# Tuning an antibody against a GNAT-family acyltransferase

The starting design is an antibody Fv that sits on a helix near the N-terminus, and the neighbouring loops, of a predicted GNAT-family N-acyltransferase from Chitinophagaceae.

Target: MAIQIIDYGSEAYMQMLQLRHQILRKPLGLELSKRDTVEDESDILIGCFESDKIMGCCMLKKMDAGSMRLRQMAVHSGLQGKGVGRALVGFAETIALDFGYGHMILHARNSAVGFYQKLGYQVFGEPFTEVSLPHRLMEKRLERLL

Starting design: VH: QVQLQESGPGLVKPSETLSLTCTVSGFSVSNNIWHWVRQAPGKGLEWLGVIVLEDLTWYNTPFTSRLTISVDTSKNQFSLKLSSVTAADTAVYYCARSESGTLKHWGQGTLVTVSS VL: EIVLTQSPDFQSVTPKEKVTITCRASQSVKKDLHWYQQKPDQSPKLLIKHASTLISGIPSRFSGSGSGTDFTLTINSLEAEDAATYYCQQSNRVPYTFGQGTKLEIK

Structure prediction before any mutation:
Amino acid sequence: MAIQIIDYGSEAYMQMLQLRHQILRKPLGLELSKRDTVEDESDILIGCFESDKIMGCCMLKKMDAGSMRLRQMAVHSGLQGKGVGRALVGFAETIALDFGYGHMILHARNSAVGFYQKLGYQVFGEPFTEVSLPHRLMEKRLERLL
Amino acid sequence: QVQLQESGPGLVKPSETLSLTCTVSGFSVSNNIWHWVRQAPGKGLEWLGVIVLEDLTWYNTPFTSRLTISVDTSKNQFSLKLSSVTAADTAVYYCARSESGTLKHWGQGTLVTVSS
Amino acid sequence: EIVLTQSPDFQSVTPKEKVTITCRASQSVKKDLHWYQQKPDQSPKLLIKHASTLISGIPSRFSGSGSGTDFTLTINSLEAEDAATYYCQQSNRVPYTFGQGTKLEIK
């Protein structure tokens, strides 16, 4: 299992798009479109691979004021509970620190709040709805271990 | 095993639309990455475009205004339409499936001639 | 767009000789560079993926090397059936591109 940065427009990116569709859009009756991909070009794209097949992904969007936003977390449905999500978040936090960002923000579906809490994230702000699902804002201050 | 087969007219008049279909067996057209590639007689391979999801395509720069790639999940097919053709579009057209960035499975190719 | 330039365009070779074909990319493609063999009236056949990984069923006399912008396909001890046109292809970013091809003929 290898975690790496994906280049925009690569075959790995095409796999990432198919995984995001399968996990995040298809269950809600939604599609990914070309417009959805325009935002991706400026983001840091992260994938977890097994034998050249994508198993999980996430993305980092640079925000103002030293914050990064983790978005588009998707893990292959057959790999739930096997630590792929934890590994992706850990890699993303390391990348954020390497880029000089000390603060991570994300939009968690209510069902995923516990997962991020175990990784040191805390809920803040008011509940909100995104893609017709209830969500919470979550954040973590990032620090390097010495 | 996987088989891809191109079908469509072998002769197309200038200014008309070249239309080809790739019939897929051994894989679902869904959840795979499909390409069109062409080769003019005596020339090299030219990548035309890719379809990743029903409405998610990338086309080679010279073809962005003329090329449409689409899927038909009910027939397990994907297709190519190239509008406003000229003699320069005469080529063998291949459909292909990519795997890890490689074009691993190819159709046999079909010659399309653009002539009056 | 990433341009792939192969060298040489054409080579006439004697059986059992070592043949080297190069592919230069106009920008880094990391290891996302692949090699194909095409015989007359046939579809291209994948030989090497990701710069250096030999495809199952391809003879071990074929090998590939390189990363970034400079890549090499090597045929150690050429066989008569290796007479064909060889293409490199990058998948690092759309649009995918092919090299212009290298034709090998047997003397």

Numbering is sequential along each chain. Binder residues carry VH or VL, and unprefixed residues are the target's. VH I33, VH V52, VH L53 and VH W58 cover the helix face formed by Y13, M14, L17, Q18 and H21. CDR-H3 reaches E11 and D52, while VL meets the loop around D7 and G9.

All structures are computed, and every effect reflects a structure prediction model's interface score rather than a measurement.

## 1. What do VH V52->T, VH D55->L and VL R93->N do together?

VH V52 rests against M14 and Q18, its backbone hydrogen-bonded to Q18. VH D55 grazes K34, and VL R93 skims Y8, G9 and S10. Predicted affinity decreases sharply, so the start remains the working design, the best so far. No reliable pose emerges to show which edit is responsible.

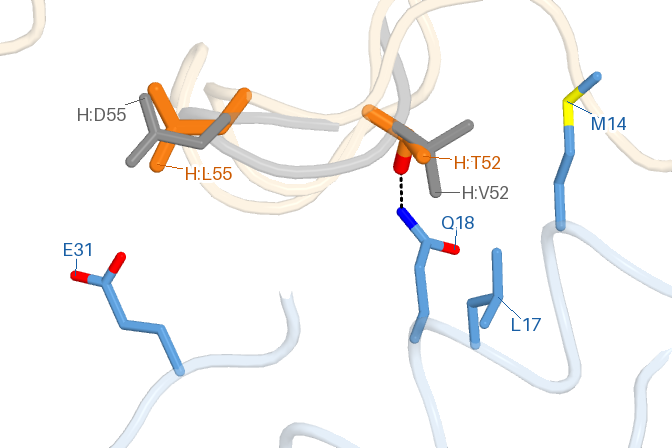
VH V52->T and VH D55->L, with old side chains gray, new ones orange, and target M14, L17, Q18 and E31 blue. In every panel, a dashed line is a polar contact in that particular model; a bond that most other predictions lack is treated as absent in the text.

## 2. How does VH S100->G fare?

VH S100 lies against D52. The edit is predicted to be neutral and is not kept. Glycine merely brushes E11, suggesting that the serine's contact contributes little.

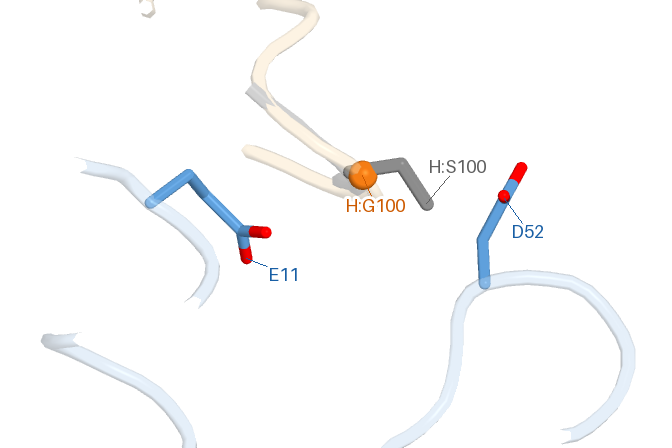
VH S100->G with E11 and D52.

## 3. What follows from VH N31->A, VH V52->L and VH W58->Y?

VH N31 grazes Q18, VH V52 meets M14 and Q18, and VH W58 covers Y13 and L17. The variant is far inferior by the score and is dropped. It cannot be placed with confidence. Reshaping two side chains on the helix may spoil the fit.

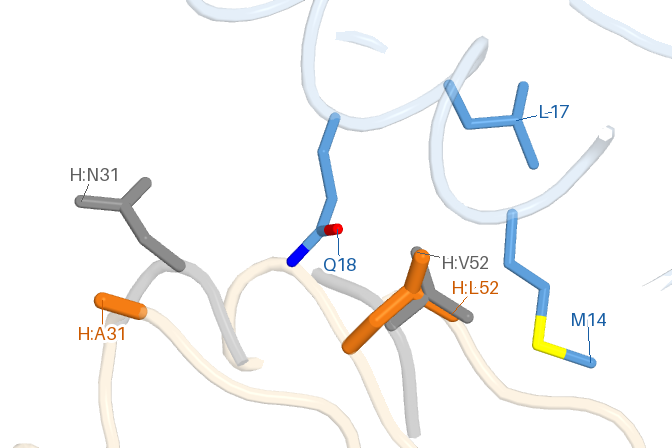
VH V52->L and VH N31->A with M14, L17 and Q18.

## 4. What happens with VH T57->D, VH S100->R and VL K30->Y?

VH T57 hydrogen-bonds to K34 through its backbone, VH S100 touches D52, and VL K30 forms a salt bridge with D7. This step is predicted to diminish binding greatly and is discarded.

The aspartate gains a salt bridge to K34 and the arginine one to D52, while the tyrosine hardly reaches D7. Losing the D7 bridge may outweigh both gains, since exposed charge pairs often yield little in water.

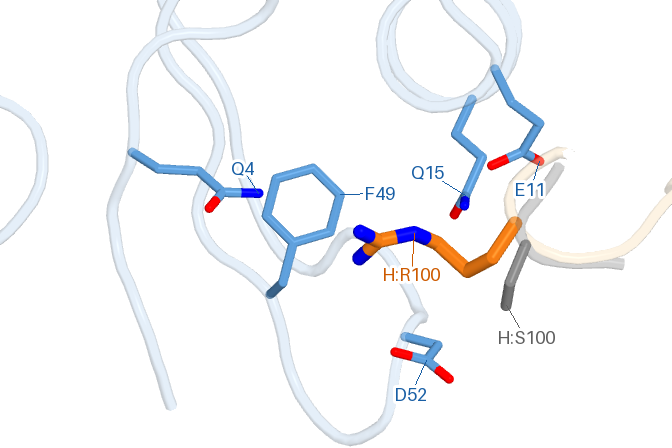
VH S100->R with Q4, E11, Q15, F49 and D52.

## 5. What does VH L56->W change?

VH L56 sits against L17, K34 and T37. Predicted affinity holds about level, and leucine stays. Tryptophan contacts Y13 and L17 and hydrogen-bonds to T37, but VH W58 loses Y13, so gains and losses may cancel.

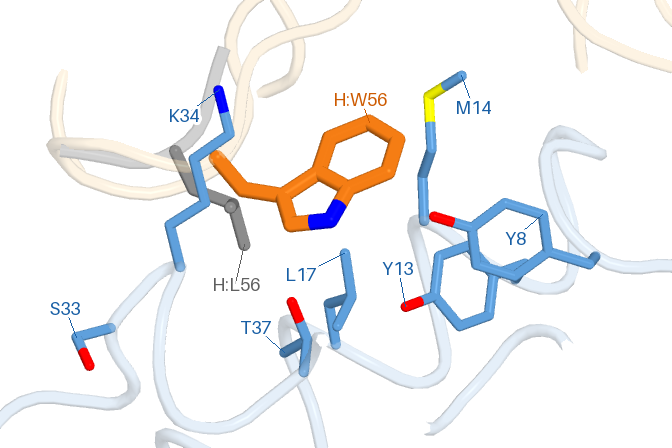
VH L56->W with Y13, L17, K34, T37 and nearby target residues.

## 6. How do VH L56->G, VH W58->L and VH S100->T combine?

VH L56 touches L17, K34 and T37, VH W58 covers Y13 and L17, and VH S100 meets D52. The set is predicted to be strongly deleterious and is left behind. Its pose is uncertain, though removing so much nonpolar surface from CDR-H2 is a plausible cause.

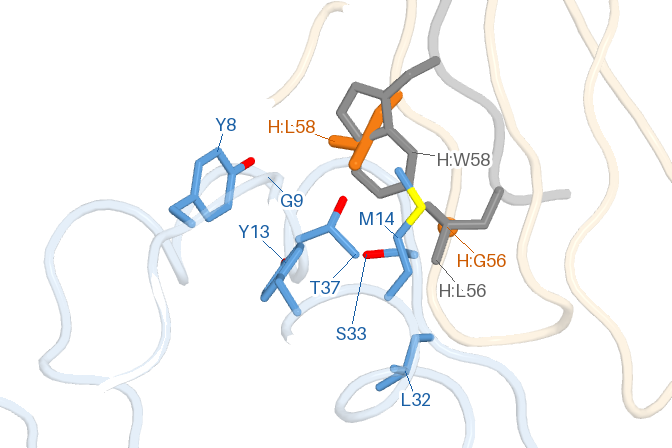
VH W58->L and VH L56->G with Y13, M14, L32, T37 and nearby target residues.

## 7. What comes of VH D55->N, VH L56->Q and VH G101->K?

VH D55 grazes K34, VH L56 leans on L17, K34 and T37, and the VH G101 backbone hydrogen-bonds to E11. Together the edits are predicted to boost binding greatly, and all three enter the working design.

VH N55 hydrogen-bonds to E31, and VH Q56 to T37 and the backbone of L32 and S33. VH K101 lies along E11, A12, F49 and D52, while VH H35 gains a hydrogen bond to E11. Neutral amides probably suit the polar edge near acidic E31, and lysine adds contact where glycine has no side chain. Their separate shares are unknown.

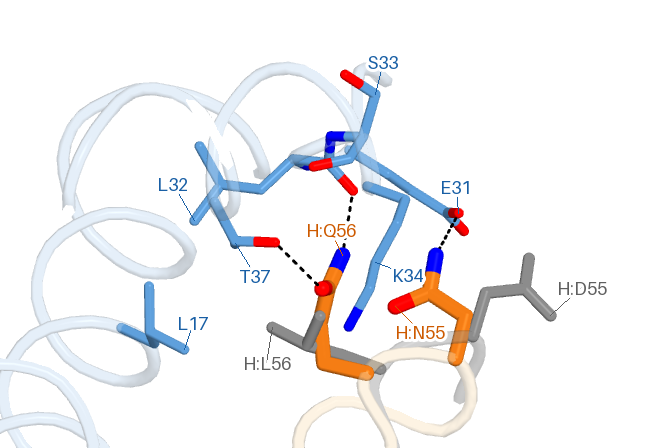
VH L56->Q and VH D55->N with L17, E31, L32, S33, K34 and T37.

## 8. What is the effect of VH K101->Q?

VH K101 touches E11, A12, F49 and D52 without forming a salt bridge. Predicted affinity increases, and the edit is carried forward. Glutamine stays against E11 and A12 and hydrogen-bonds to the D52 backbone, which suggests that a well-placed polar group matters more here than positive charge.

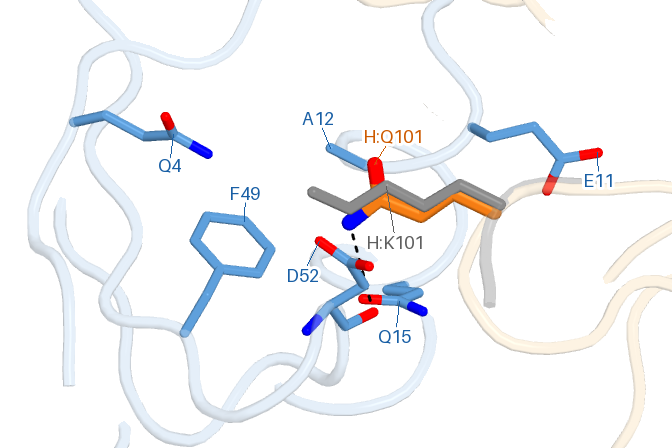
VH K101->Q with Q4, E11, A12, Q15, F49 and D52.

## 9. How does VL S91->R compare?

VL S91 rests on E11, and their backbones share a hydrogen bond. The variant is about equal by the score, so serine remains. Arginine keeps both contacts and adds a salt bridge to E11, but VH Q101 and VL Y96 lose their packing there, perhaps offsetting it.

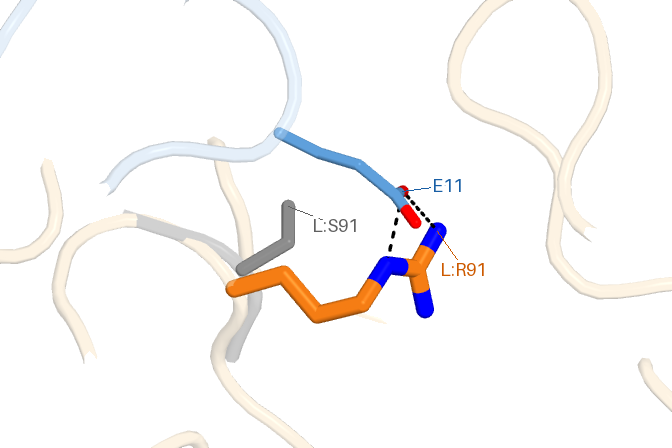
VL S91->R with E11.

## 10. What does VH I33->F do?

VH I33 nestles against M14 and Q18. Predicted affinity decreases steeply, and isoleucine is retained. There is no dependable pose to inspect, but the rigid ring is probably too bulky for the space against the helix.

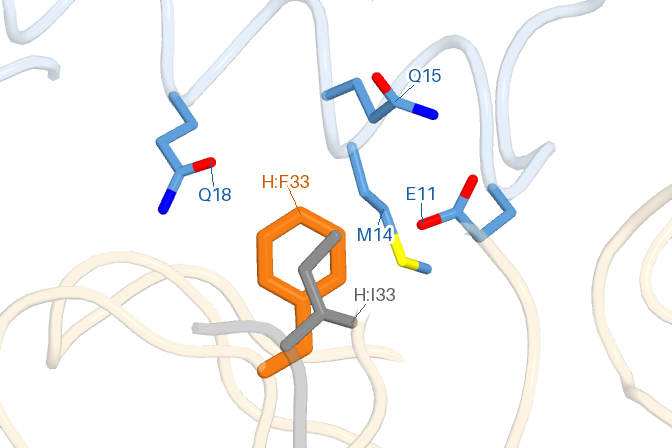
VH I33->F with E11, M14, Q15 and Q18.

## 11. What results from VL Y96->F?

VL Y96 now hydrogen-bonds to the backbone of G9, S10 and E11 and lies against the latter two. Removing its hydroxyl is predicted to be neutral, and the working design stands. Phenylalanine loses the hydrogen bonds but keeps the packing and adds M14, so those bonds seem dispensable.

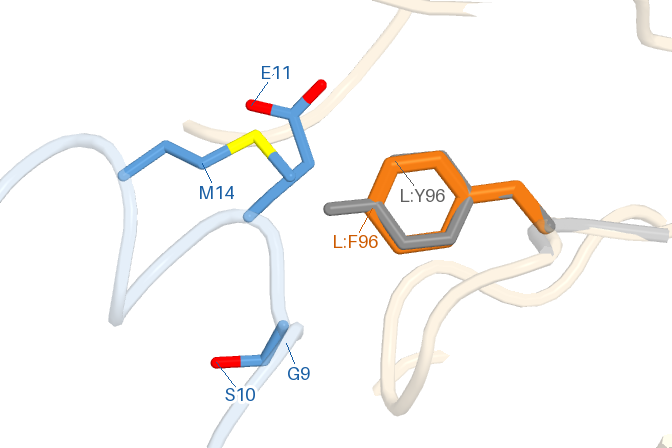
VL Y96->F with G9, S10, E11 and M14.

## 12. How do VH L53->H, VH Q56->R and VL N92->L fare?

VH L53 covers L17, Q18 and H21. VH Q56 hydrogen-bonds to T37 and the L32 backbone, and VL N92 to D7 and the S10 backbone. The combination is predicted to diminish binding severely and is set aside. It yields no trustworthy pose. Losing two hydrogen-bonding amides or a nonpolar helix contact could be to blame.

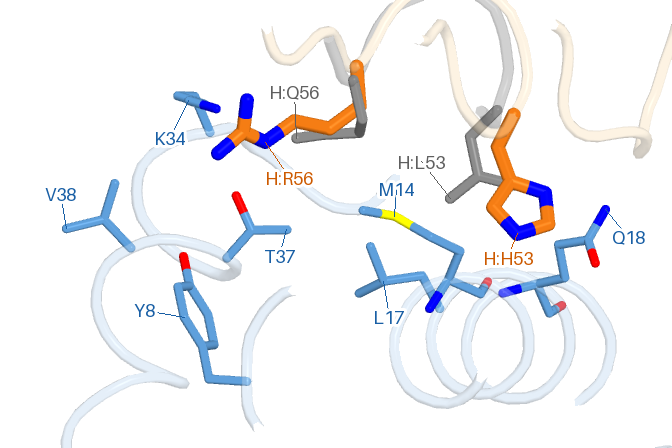
VH Q56->R and VH L53->H, overlaid on the earlier design's pose, with L17, Q18, K34, T37 and nearby target residues.

## 13. What happens with VH W58->L alone?

VH W58 spans Y13, M14 and L17. By the score, leucine is far inferior, so tryptophan stays. The smaller side chain reaches only M14, and some VL contacts with D7 and S10 also lapse. The broad indole ring appears necessary to cover this hydrophobic patch.

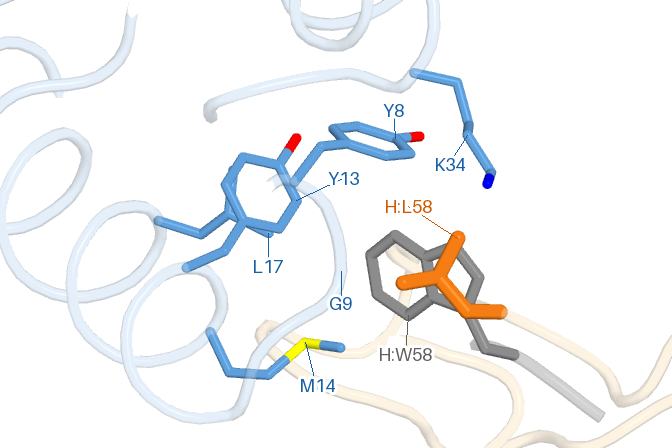
VH W58->L with Y8, G9, Y13, M14, L17 and K34.

## 14. What do VH L53->E, VH N55->D and VL K49->Q bring?

VH L53 lies on L17, Q18 and H21, VH N55 hydrogen-bonds to E31, and framework residue VL K49 forms a salt bridge with D52. This step is predicted to be highly deleterious and is not adopted.

Glutamate hydrogen-bonds to Q18 and H21 but leaves L17, aspartate puts a like charge beside E31, and the D52 bridge disappears. Each edit makes the binder more negative, which probably suits this acidic site poorly.

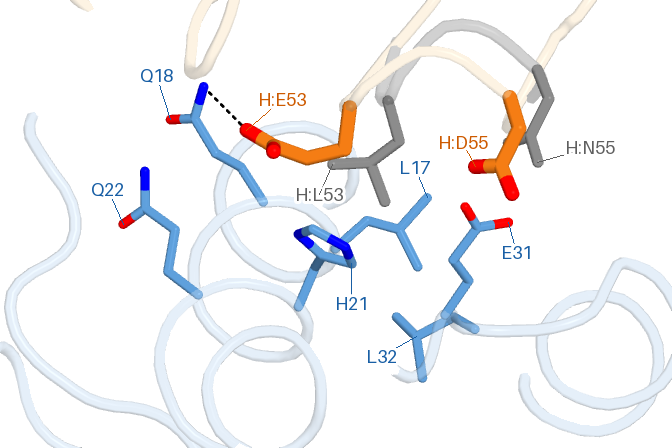
VH L53->E and VH N55->D with L17, Q18, H21, Q22, E31 and L32.

## 15. Where does VL Y96->N lead?

VL Y96 lies against S10 and E11 and hydrogen-bonds to the backbone from G9 to E11. Predicted affinity is essentially unchanged, and tyrosine is kept. Asparagine only skims E11, so even the ring appears to be optional.

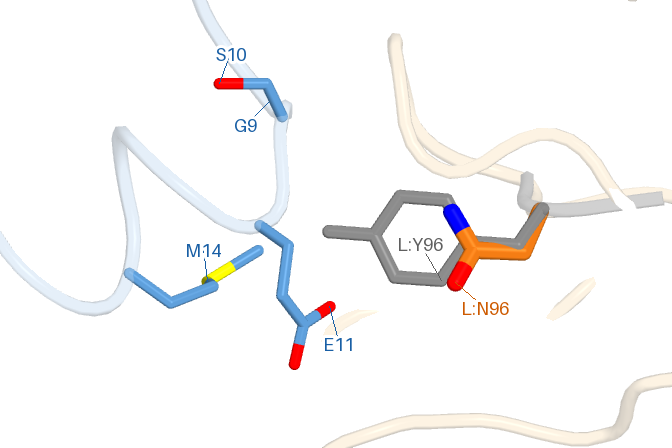
VL Y96->N with G9, S10, E11 and M14.

## 16. What follows from VH H35->R, VH W58->Y and VH S100->K?

VH H35 hydrogen-bonds to E11, VH W58 spans Y13, M14 and L17, and VH S100 brushes Q15, S51 and D52. The trio is predicted to diminish binding greatly and is rejected.

Arginine forms a salt bridge with E11 and lysine meets D52, but tyrosine holds only M14, and VH Q56 loses its bond to T37. The reduced coverage echoes step 13, making the tryptophan's loss a likely contributor, though this step does not isolate it.

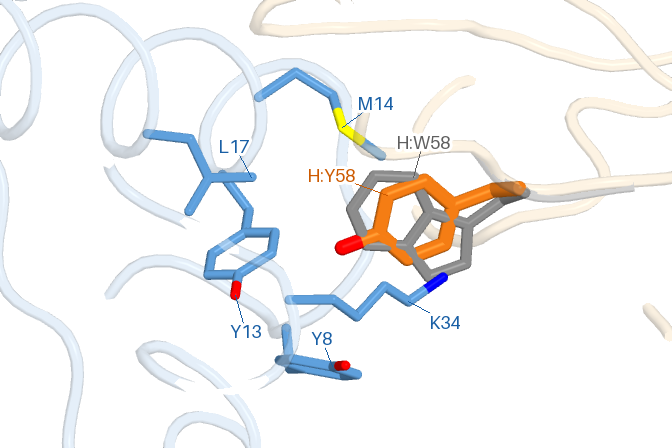
VH W58->Y with Y8, Y13, M14, L17 and K34.

## Which design comes out best?

The working design from step 8 is best, and is far superior to the start by the score. Its net edits are VH D55->N, VH L56->Q and VH G101->Q, and its interface is modelled with confidence.

Final design: VH: QVQLQESGPGLVKPSETLSLTCTVSGFSVSNNIWHWVRQAPGKGLEWLGVIVLENQTWYNTPFTSRLTISVDTSKNQFSLKLSSVTAADTAVYYCARSESQTLKHWGQGTLVTVSS VL: EIVLTQSPDFQSVTPKEKVTITCRASQSVKKDLHWYQQKPDQSPKLLIKHASTLISGIPSRFSGSGSGTDFTLTINSLEAEDAATYYCQQSNRVPYTFGQGTKLEIK

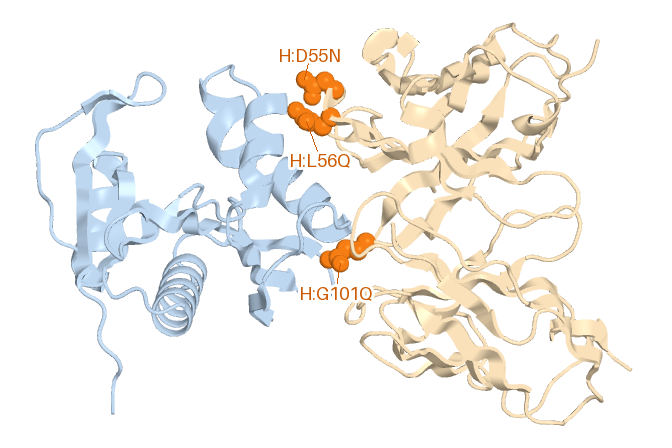
The whole final complex, with the target pale blue, the binder pale orange and side chains that differ from the start as orange spheres.

## What does this target want from a binder?

The predictions favor a closely fitted nonpolar core over the helix. Single edits support a compact isoleucine at VH 33, against M14 and Q18, and a broad tryptophan at VH 58, across Y13, M14 and L17. VH V52 and VH L53 also look worth keeping, though they change only alongside other edits.

Around that core, they favor neutral amides: asparagine at VH 55 for E31, glutamine at VH 56 for L32 and T37, and glutamine at VH 101 for the D52 backbone. Only the last is tested alone. The lysines at VL 30 and VL 49 probably help by pairing with D7 and D52, whereas VH 100, VL 91 and VL 96 tolerate the single edits tried.

The predictions argue against a bulky ring at VH 33, a smaller side chain at VH 58, and added negative charge near the target's acids. Extra salt bridges are no shortcut, since no variant that adds one raises predicted affinity.